# Tuning an antibody Fv against a Brachyspira glycosyltransferase family 61 protein

The target was a glycosyltransferase family 61 protein from Brachyspira, possibly a single domain of it: AKNVINVPDEKKIECENLFFSSFPCLVPSKPFKWECDKFLEFTKGLLNKCNIEFHDKIYISRKKVKTRNIINEKELLDILLPLGYKVIYPEDYSIAEQFCLFNKAKKIISVLGSGLTNIICCDKNTSLFGIVANVRYEDYHKYICSIKGMKYFEYIEDDPKNIHYFYNIKDRDKYNFSIDLERFKKVLEDFEKC

The starting Fv, numbered sequentially along its heavy (H:) and light (L:) chains, was: VH: EVQLQQSGAELVKPGASVKLSCTASGFTFTRYYMHWVKQRPEQGLEWIGRIEPRDGVAKYDPKFQGKATITADTSSNAAYLQLSSLTSEDTAVYFCARISIDSGYWGQGTLVTVSS VL: DIVLTQSPASLAVSLGQRATISCRASESLTEDGVNHLHWYQQKPGQPPKLLIYRASKLQSGIPTRFSGSGSRTDFTLTINPVEADDVATYYCQQAYQVPLAFGGGTKLEIK

This is the structural model for those sequences.
Amino acid sequence: AKNVINVPDEKKIECENLFFSSFPCLVPSKPFKWECDKFLEFTKGLLNKCNIEFHDKIYISRKKVKTRNIINEKELLDILLPLGYKVIYPEDYSIAEQFCLFNKAKKIISVLGSGLTNIICCDKNTSLFGIVANVRYEDYHKYICSIKGMKYFEYIEDDPKNIHYFYNIKDRDKYNFSIDLERFKKVLEDFEKC
Amino acid sequence: EVQLQQSGAELVKPGASVKLSCTASGFTFTRYYMHWVKQRPEQGLEWIGRIEPRDGVAKYDPKFQGKATITADTSSNAAYLQLSSLTSEDTAVYFCARISIDSGYWGQGTLVTVSS
Amino acid sequence: DIVLTQSPASLAVSLGQRATISCRASESLTEDGVNHLHWYQQKPGQPPKLLIYRASKLQSGIPTRFSGSGSRTDFTLTINPVEADDVATYYCQQAYQVPLAFGGGTKLEIK
Repeated sequence: AKNVINVPDEKKIECENLFFSSFPCLVPSKPFKWECDKFLEFTKGLLNKCNIEFHDKIYISRKKVKTRNIINEKELLDILLPLGYKVIYPEDYSIAEQFCLFNKAKKIISVLGSGLTNIICCDKNTSLFGIVANVRYEDYHKYICSIKGMKYFEYIEDDPKNIHYFYNIKDRDKYNFSIDLERFKKVLEDFEKC
Repeated sequence: EVQLQQSGAELVKPGASVKLSCTASGFTFTRYYMHWVKQRPEQGLEWIGRIEPRDGVAKYDPKFQGKATITADTSSNAAYLQLSSLTSEDTAVYFCARISIDSGYWGQGTLVTVSS
Repeated sequence: DIVLTQSPASLAVSLGQRATISCRASESLTEDGVNHLHWYQQKPGQPPKLLIYRASKLQSGIPTRFSGSGSRTDFTLTINPVEADDVATYYCQQAYQVPLAFGGGTKLEIK
């Protein structure tokens, strides 16, 4: 659940409400396929601002963000780089460039989280491999992939020993985690075949 | 190393068409937009347009709509610029370039001279 | 469409001194902290050569006497110290959105 939401409603203006009632709203309920298609059409204009190298395979790193990071990311990258994945640090790109990276990718590996809008920009033939710690599992990304016709694979870290809360206080947003590379590789093998 | 090798100089008559080529090596051709730029003698650089080689979609500066056609062939790693209905204003050096947020690699240029 | 205005159009500088070239854009070229402007050097008969990308990042192989600064609509290329090999025309180029655009160029000469 989220509430953030909460934030902008007090100052809403009718034009913004019209856009947001058709697209991700305060509580991201499950949008209809036509809403995703409209958002994708809207974002195609952002491709005029796309002037970056395209990559068929991208891995979205959270190294520059403090929460929900993969602690053993270096070892993960030792597996992904030989397979041709480009490491993307979203902070190095404008929002339009991030849309371009997702729109042009064929395979995306990412820790799931606030990048949800970006997967709406993907082509239907793009596959997503989500990495998530089982602190609070939500199936929203799986749902979005389903309505867009995208293939979805996931690795869920379930072992509490691999989840490291800040200050040792259990919090749904304040943790980092390690992943079991052998279990990850098994899912990755299927992901690479698709 | 990144290389963009352009076709040789062209001498053409007014009203004709010409097709220039740019062959890429040293990088994965389908990962970048390929651009074309015009430079008239002793003048500045004018962007003509670009193409995404993977899907063949090109975009142009409005000044070159109808004058220029940009295509690409991913099997030969080549981009092409076709110029139609040539006039003396089309006499220029034409460059292909790989321009991105963090790079700019250019071919050697192809001189097109339109003369009666 | 974004228009780039370079100044001065020509510049004469003594060997060993500093040259400063300005590029002003009609719209901001900065988005999310990234500056979408390149600087090129072009000598007669040659293609442009990238010097600076993202307004301030030095391209590999370019001497450190070239530097770039600025953000939003105002950008500067600095050459310090100027050497004889720097006689050329310099162009700024916005890499932000199509149609892309170049500045009008600045011709640098040694006086």

All structures and outcomes here are computed predictions, untested by experiment.

## The light-chain loops and CDR-H1

The first step made L:R54N in CDR-L2, where the arginine had no stable contact with the target. Predicted recognition was poorer than for the template, meaning the best design so far, and the change was dropped. The variant could not be placed reliably on the target, and the starting contacts did not explain why.

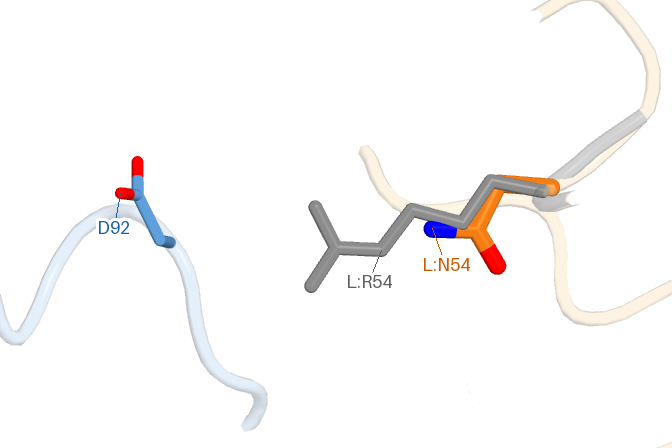
L:R54N near target D92, overlaid on the earlier pose, with the old side chain gray, the new one orange and the target blue. Throughout, dashed lines are the polar contacts of just the one model drawn; only those that persist from model to model count as bonds in the text.

Next came H:R31Q/L:Q97Y. H:R31 lay against target E53 and F54, forming a salt bridge with E53, while L:Q97 rested on target N48 and K49. In silico, affinity improved, and this variant became the template. H:Q31 gave up the salt bridge but kept a backbone hydrogen bond with F54, and L:Y97 still covered N48 and K49. An aromatic ring may suit the lysine's long aliphatic stem, though neither change could be credited alone.

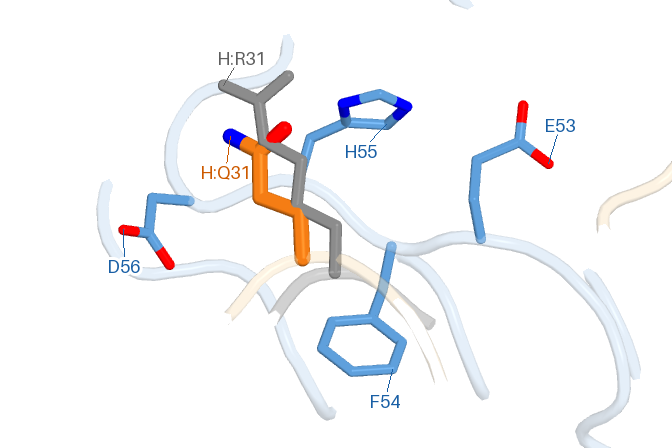
H:R31Q beside target E53, F54, H55 and D56.

H:Y33F removed the hydroxyl from a tyrosine that lay on target C50 and F54 and hydrogen-bonded to the C50 backbone. Modelled binding paralleled the template's, so tyrosine stayed. Phenylalanine lost the bond but kept the packing, suggesting that the ring mattered more than the hydroxyl.

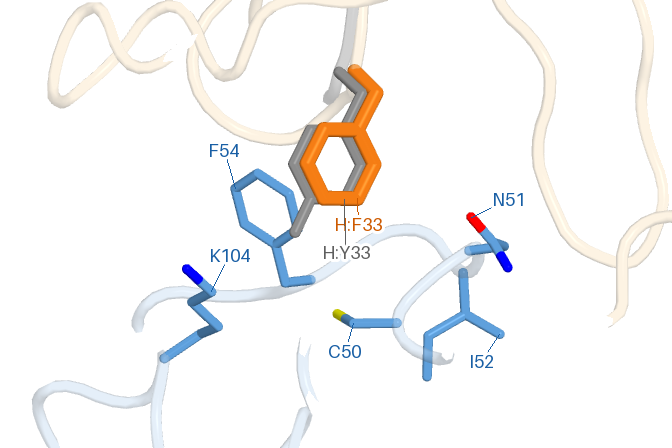
H:Y33F among target C50, N51, I52 and F54.

H:Q31R/L:Y96L restored arginine where glutamine paired with the target F54 backbone, and replaced a CDR-L3 tyrosine that hydrogen-bonded to target K49 and N51. Predicted recognition was far poorer, and the pair was discarded. No dependable pose emerged, and this step alone could not separate the two changes.

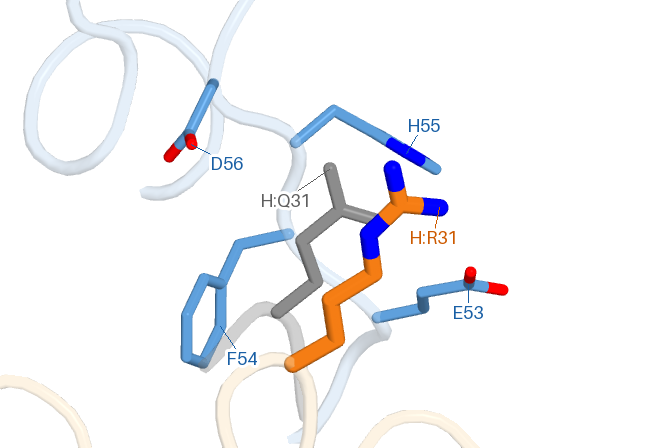
H:Q31R beside target E53, F54, H55 and D56.

L:R54H returned to the CDR-L2 arginine, which in this template formed a salt bridge with target E97 and a hydrogen bond to the target D92 backbone. Computed affinity declined sharply, so arginine remained. The variant's placement was uncertain, but histidine, shorter and mostly uncharged, probably could not serve this acidic patch. Asparagine may have shared that limitation.

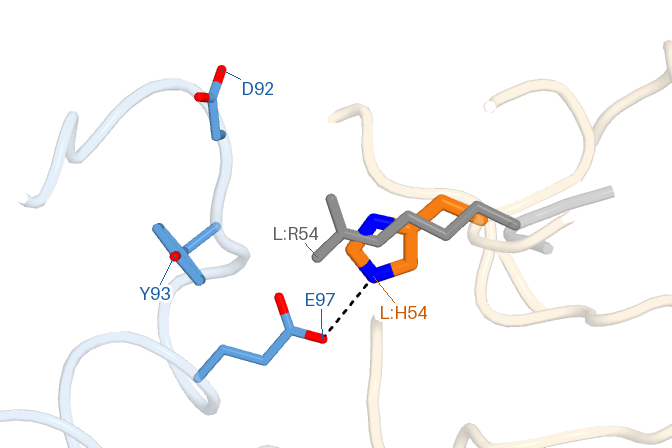
L:R54H near target D92, Y93 and E97.

H:T30Q/L:Y96P replaced a threonine that grazed target F54 and the tyrosine lying on target K49. Predicted binding matched that of the template, which was retained. H:Q30 made no lasting contact, while L:P96 nestled against target K49, C50 and N51. The heavy chain gained contacts with N51, perhaps offsetting losses that included the salt bridge from L:E31 to K49.

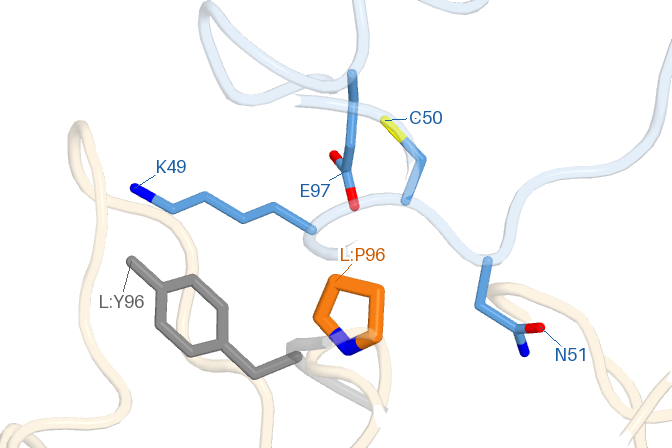
L:Y96P with target K49, C50, N51 and E97.

H:Y32S shrank a CDR-H1 residue that leaned on target E53. In this variant, predicted recognition was better, and it became the template. Serine only brushed E53 and F54, but neighbouring H:Q31 now reached target H55 and D56, hydrogen-bonding to the D56 backbone. Removing the bulky ring may have let the loop settle closer.

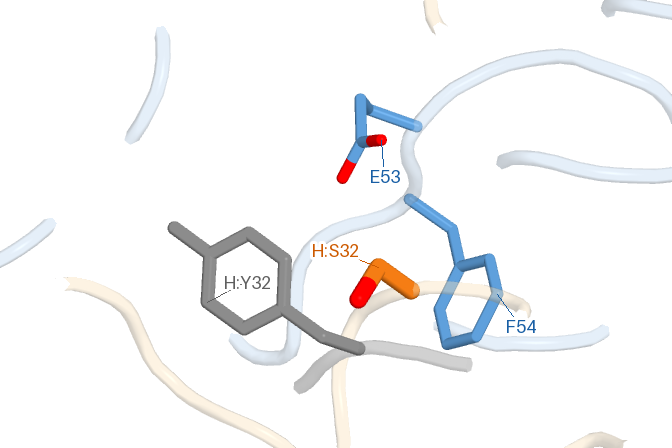
H:Y32S beside target E53 and F54.

## The loops around target N48 to F54

L:E31S/L:V98N altered a glutamate that formed a salt bridge with target K49 and a valine that sat on target N48, bonded backbone to backbone. In silico, affinity declined relative to the template, and neither change was kept. L:S31 merely skimmed target S94, and L:N98 bonded to target N51 instead of N48. Either lost interaction could have contributed.

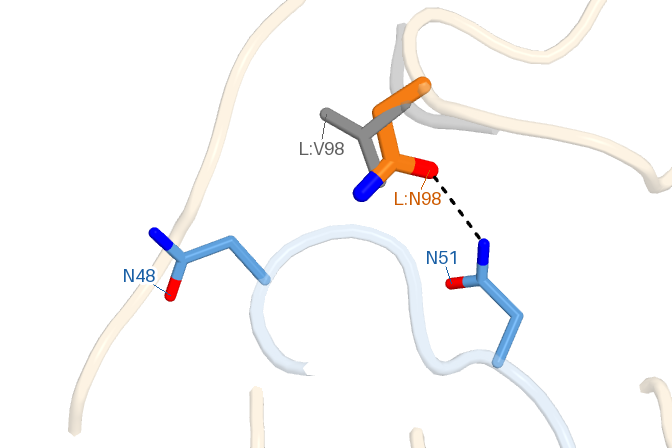
L:V98N with target N48 and N51.

In CDR-H3, H:R98M/H:S100N changed two neighbours of target E53: the arginine paired with its charge, and the serine lay against it. Modelled binding underperformed the template's, so both original residues stayed. H:N100 hydrogen-bonded to the side chain and backbone of E53, while H:M98 held no contact. Neutral hydrogen bonds may have been a poor substitute for a countercharge.

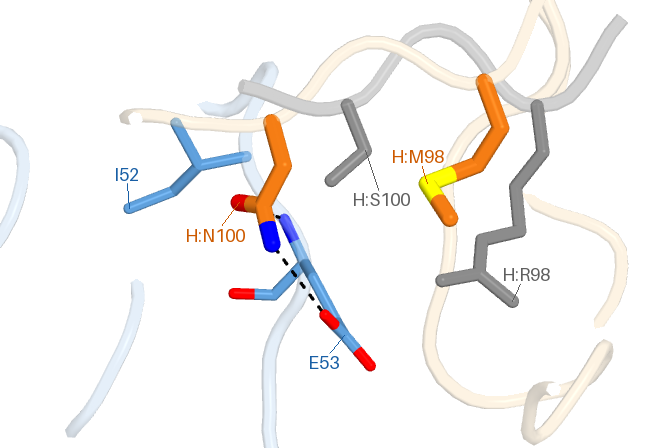
H:R98M/H:S100N beside target I52 and E53.

H:Y33M/L:E31L replaced the ring on target C50 and F54 and the glutamate paired with target K49. Predicted recognition was poorer, leaving the template unchanged. H:M33 kept F54 and gained a backbone bond to target E53 but left C50, while L:L31 rested on target S94. Losing the flat ring, the charge or both might account for the result.

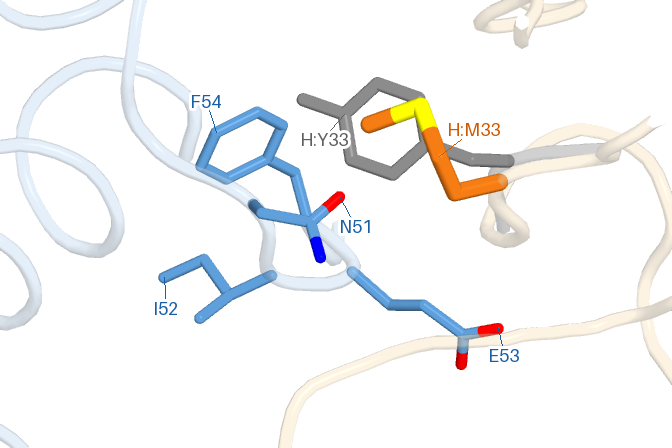
H:Y33M near target N51, I52, E53 and F54, with the old binder overlaid on the new pose.

H:E52D/H:S100I shortened a CDR-H2 glutamate that touched target F54 and formed a salt bridge with target K104, and made the serine beside target E53 hydrophobic. Computed affinity fell below the template's, and the pair was set aside. H:D52 kept the salt bridge but no longer packed against K104, H:I100 made only glancing contacts, and H:Q31 lost target H55 and D56. Shorter reach or a greasy group beside an acid could have been responsible.

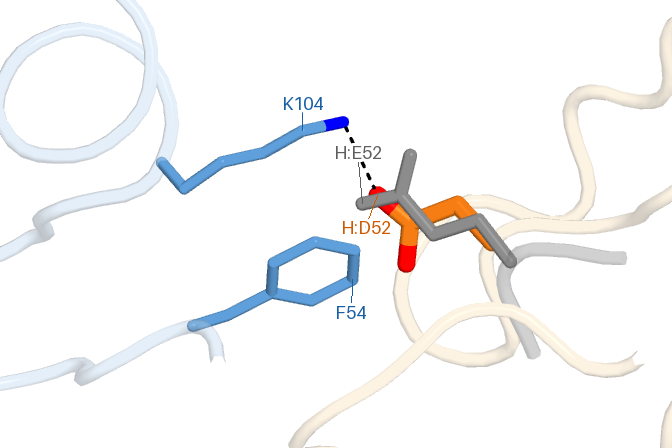
H:E52D with target F54 and K104.

## The light-chain loops and CDR-H3

L:Y96L was then made alone, replacing the tyrosine that lay along target K49 and hydrogen-bonded to it. Predicted binding fell far short of the template's, so tyrosine stayed. Leucine kept a backbone bond to target N51 but lost K49, and L:V98 lost its backbone bond with target N48. Because proline had touched K49 and been tolerated alongside H:T30Q, packing there probably mattered more than the hydroxyl. The leucine could also explain the earlier H:Q31R/L:Y96L result.

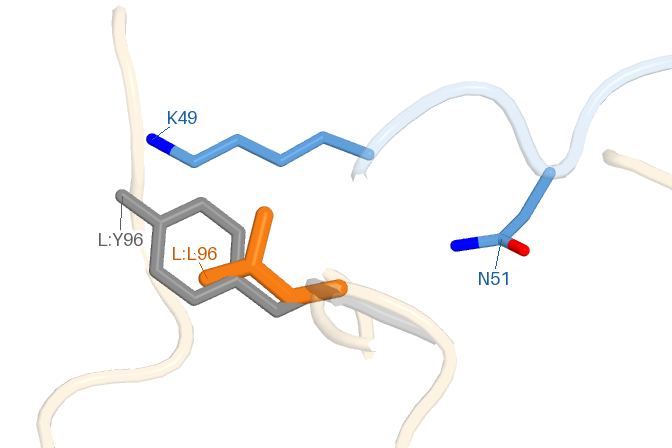
L:Y96L beside target K49 and N51.

L:R54H/L:A95L changed the arginine engaging target D92 and E97 and an alanine whose backbone bonded to target N51. Modelled recognition was far poorer, and the template stood. There was no trustworthy pose to interpret. L:R54H alone had already caused a large predicted loss, so the leucine's effect remained unknown.

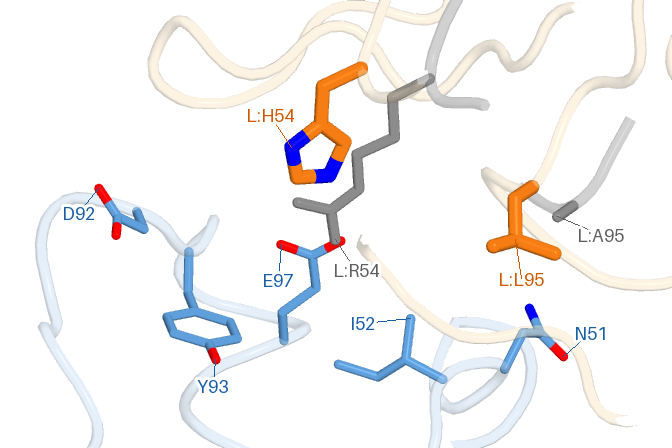
L:R54H/L:A95L with target N51, I52, D92, Y93 and E97.

H:S103K/L:D32S replaced a CDR-H3 serine with no stable contact and a CDR-L1 aspartate that lay on target S94 and I95. In silico, affinity improved over the template, and both changes were carried forward. L:S32 preserved the S94 contact and a hydrogen bond to the I95 backbone, while H:K103 just reached target E53. H:Y33 gained contacts with target C50 and N51, although H:Q31 let go of target D56. Both changes made the binder more positive, which may have suited the nearby target acids, but neither was tested alone.

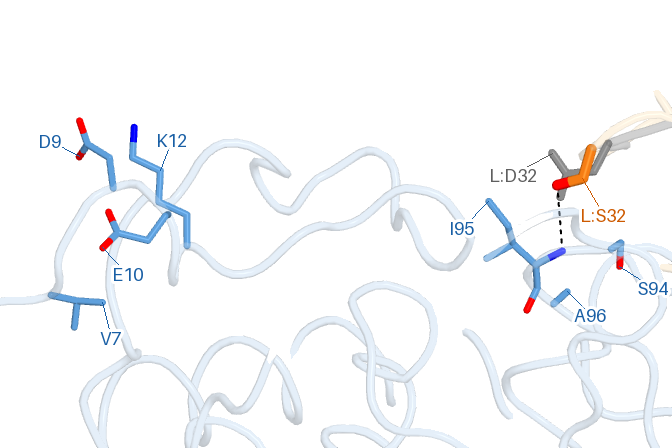
L:D32S near target D9, E10, S94, I95 and A96.

## The whole interface

The best design, predicted to bind far better than the start, carried H:R31Q/H:Y32S/H:S103K/L:D32S/L:Q97Y: VH: EVQLQQSGAELVKPGASVKLSCTASGFTFTQSYMHWVKQRPEQGLEWIGRIEPRDGVAKYDPKFQGKATITADTSSNAAYLQLSSLTSEDTAVYFCARISIDKGYWGQGTLVTVSS VL: DIVLTQSPASLAVSLGQRATISCRASESLTESGVNHLHWYQQKPGQPPKLLIYRASKLQSGIPTRFSGSGSRTDFTLTINPVEADDVATYYCQQAYYVPLAFGGGTKLEIK

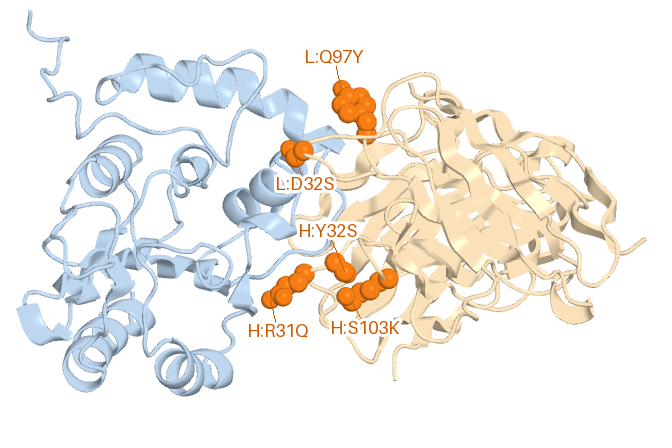
The final complex, with the target pale blue, the binder pale orange and the changed side chains as orange spheres.

The predictions most clearly favored a long, positive side chain at L:R54, facing target D92 and E97, and a residue able to pack against target K49 at L:Y96. Beside it, L:Y97 and L:V98 covered target N48. In the heavy chain, they favored a small residue at H:S32 and accepted either tyrosine or phenylalanine at H:Y33, over target C50 and F54.

On the weaker evidence of paired changes, they favored keeping H:R98 opposite target E53, H:E52 opposite target K104, a small polar H:S100 and an acidic L:E31, along with neutral polar residues at H:Q31 and L:S32 and a positive H:K103. They argued against histidine or asparagine in place of L:R54 and leucine in place of L:Y96 and, more tentatively, against trading the H:R98 salt bridge for extra hydrogen bonds.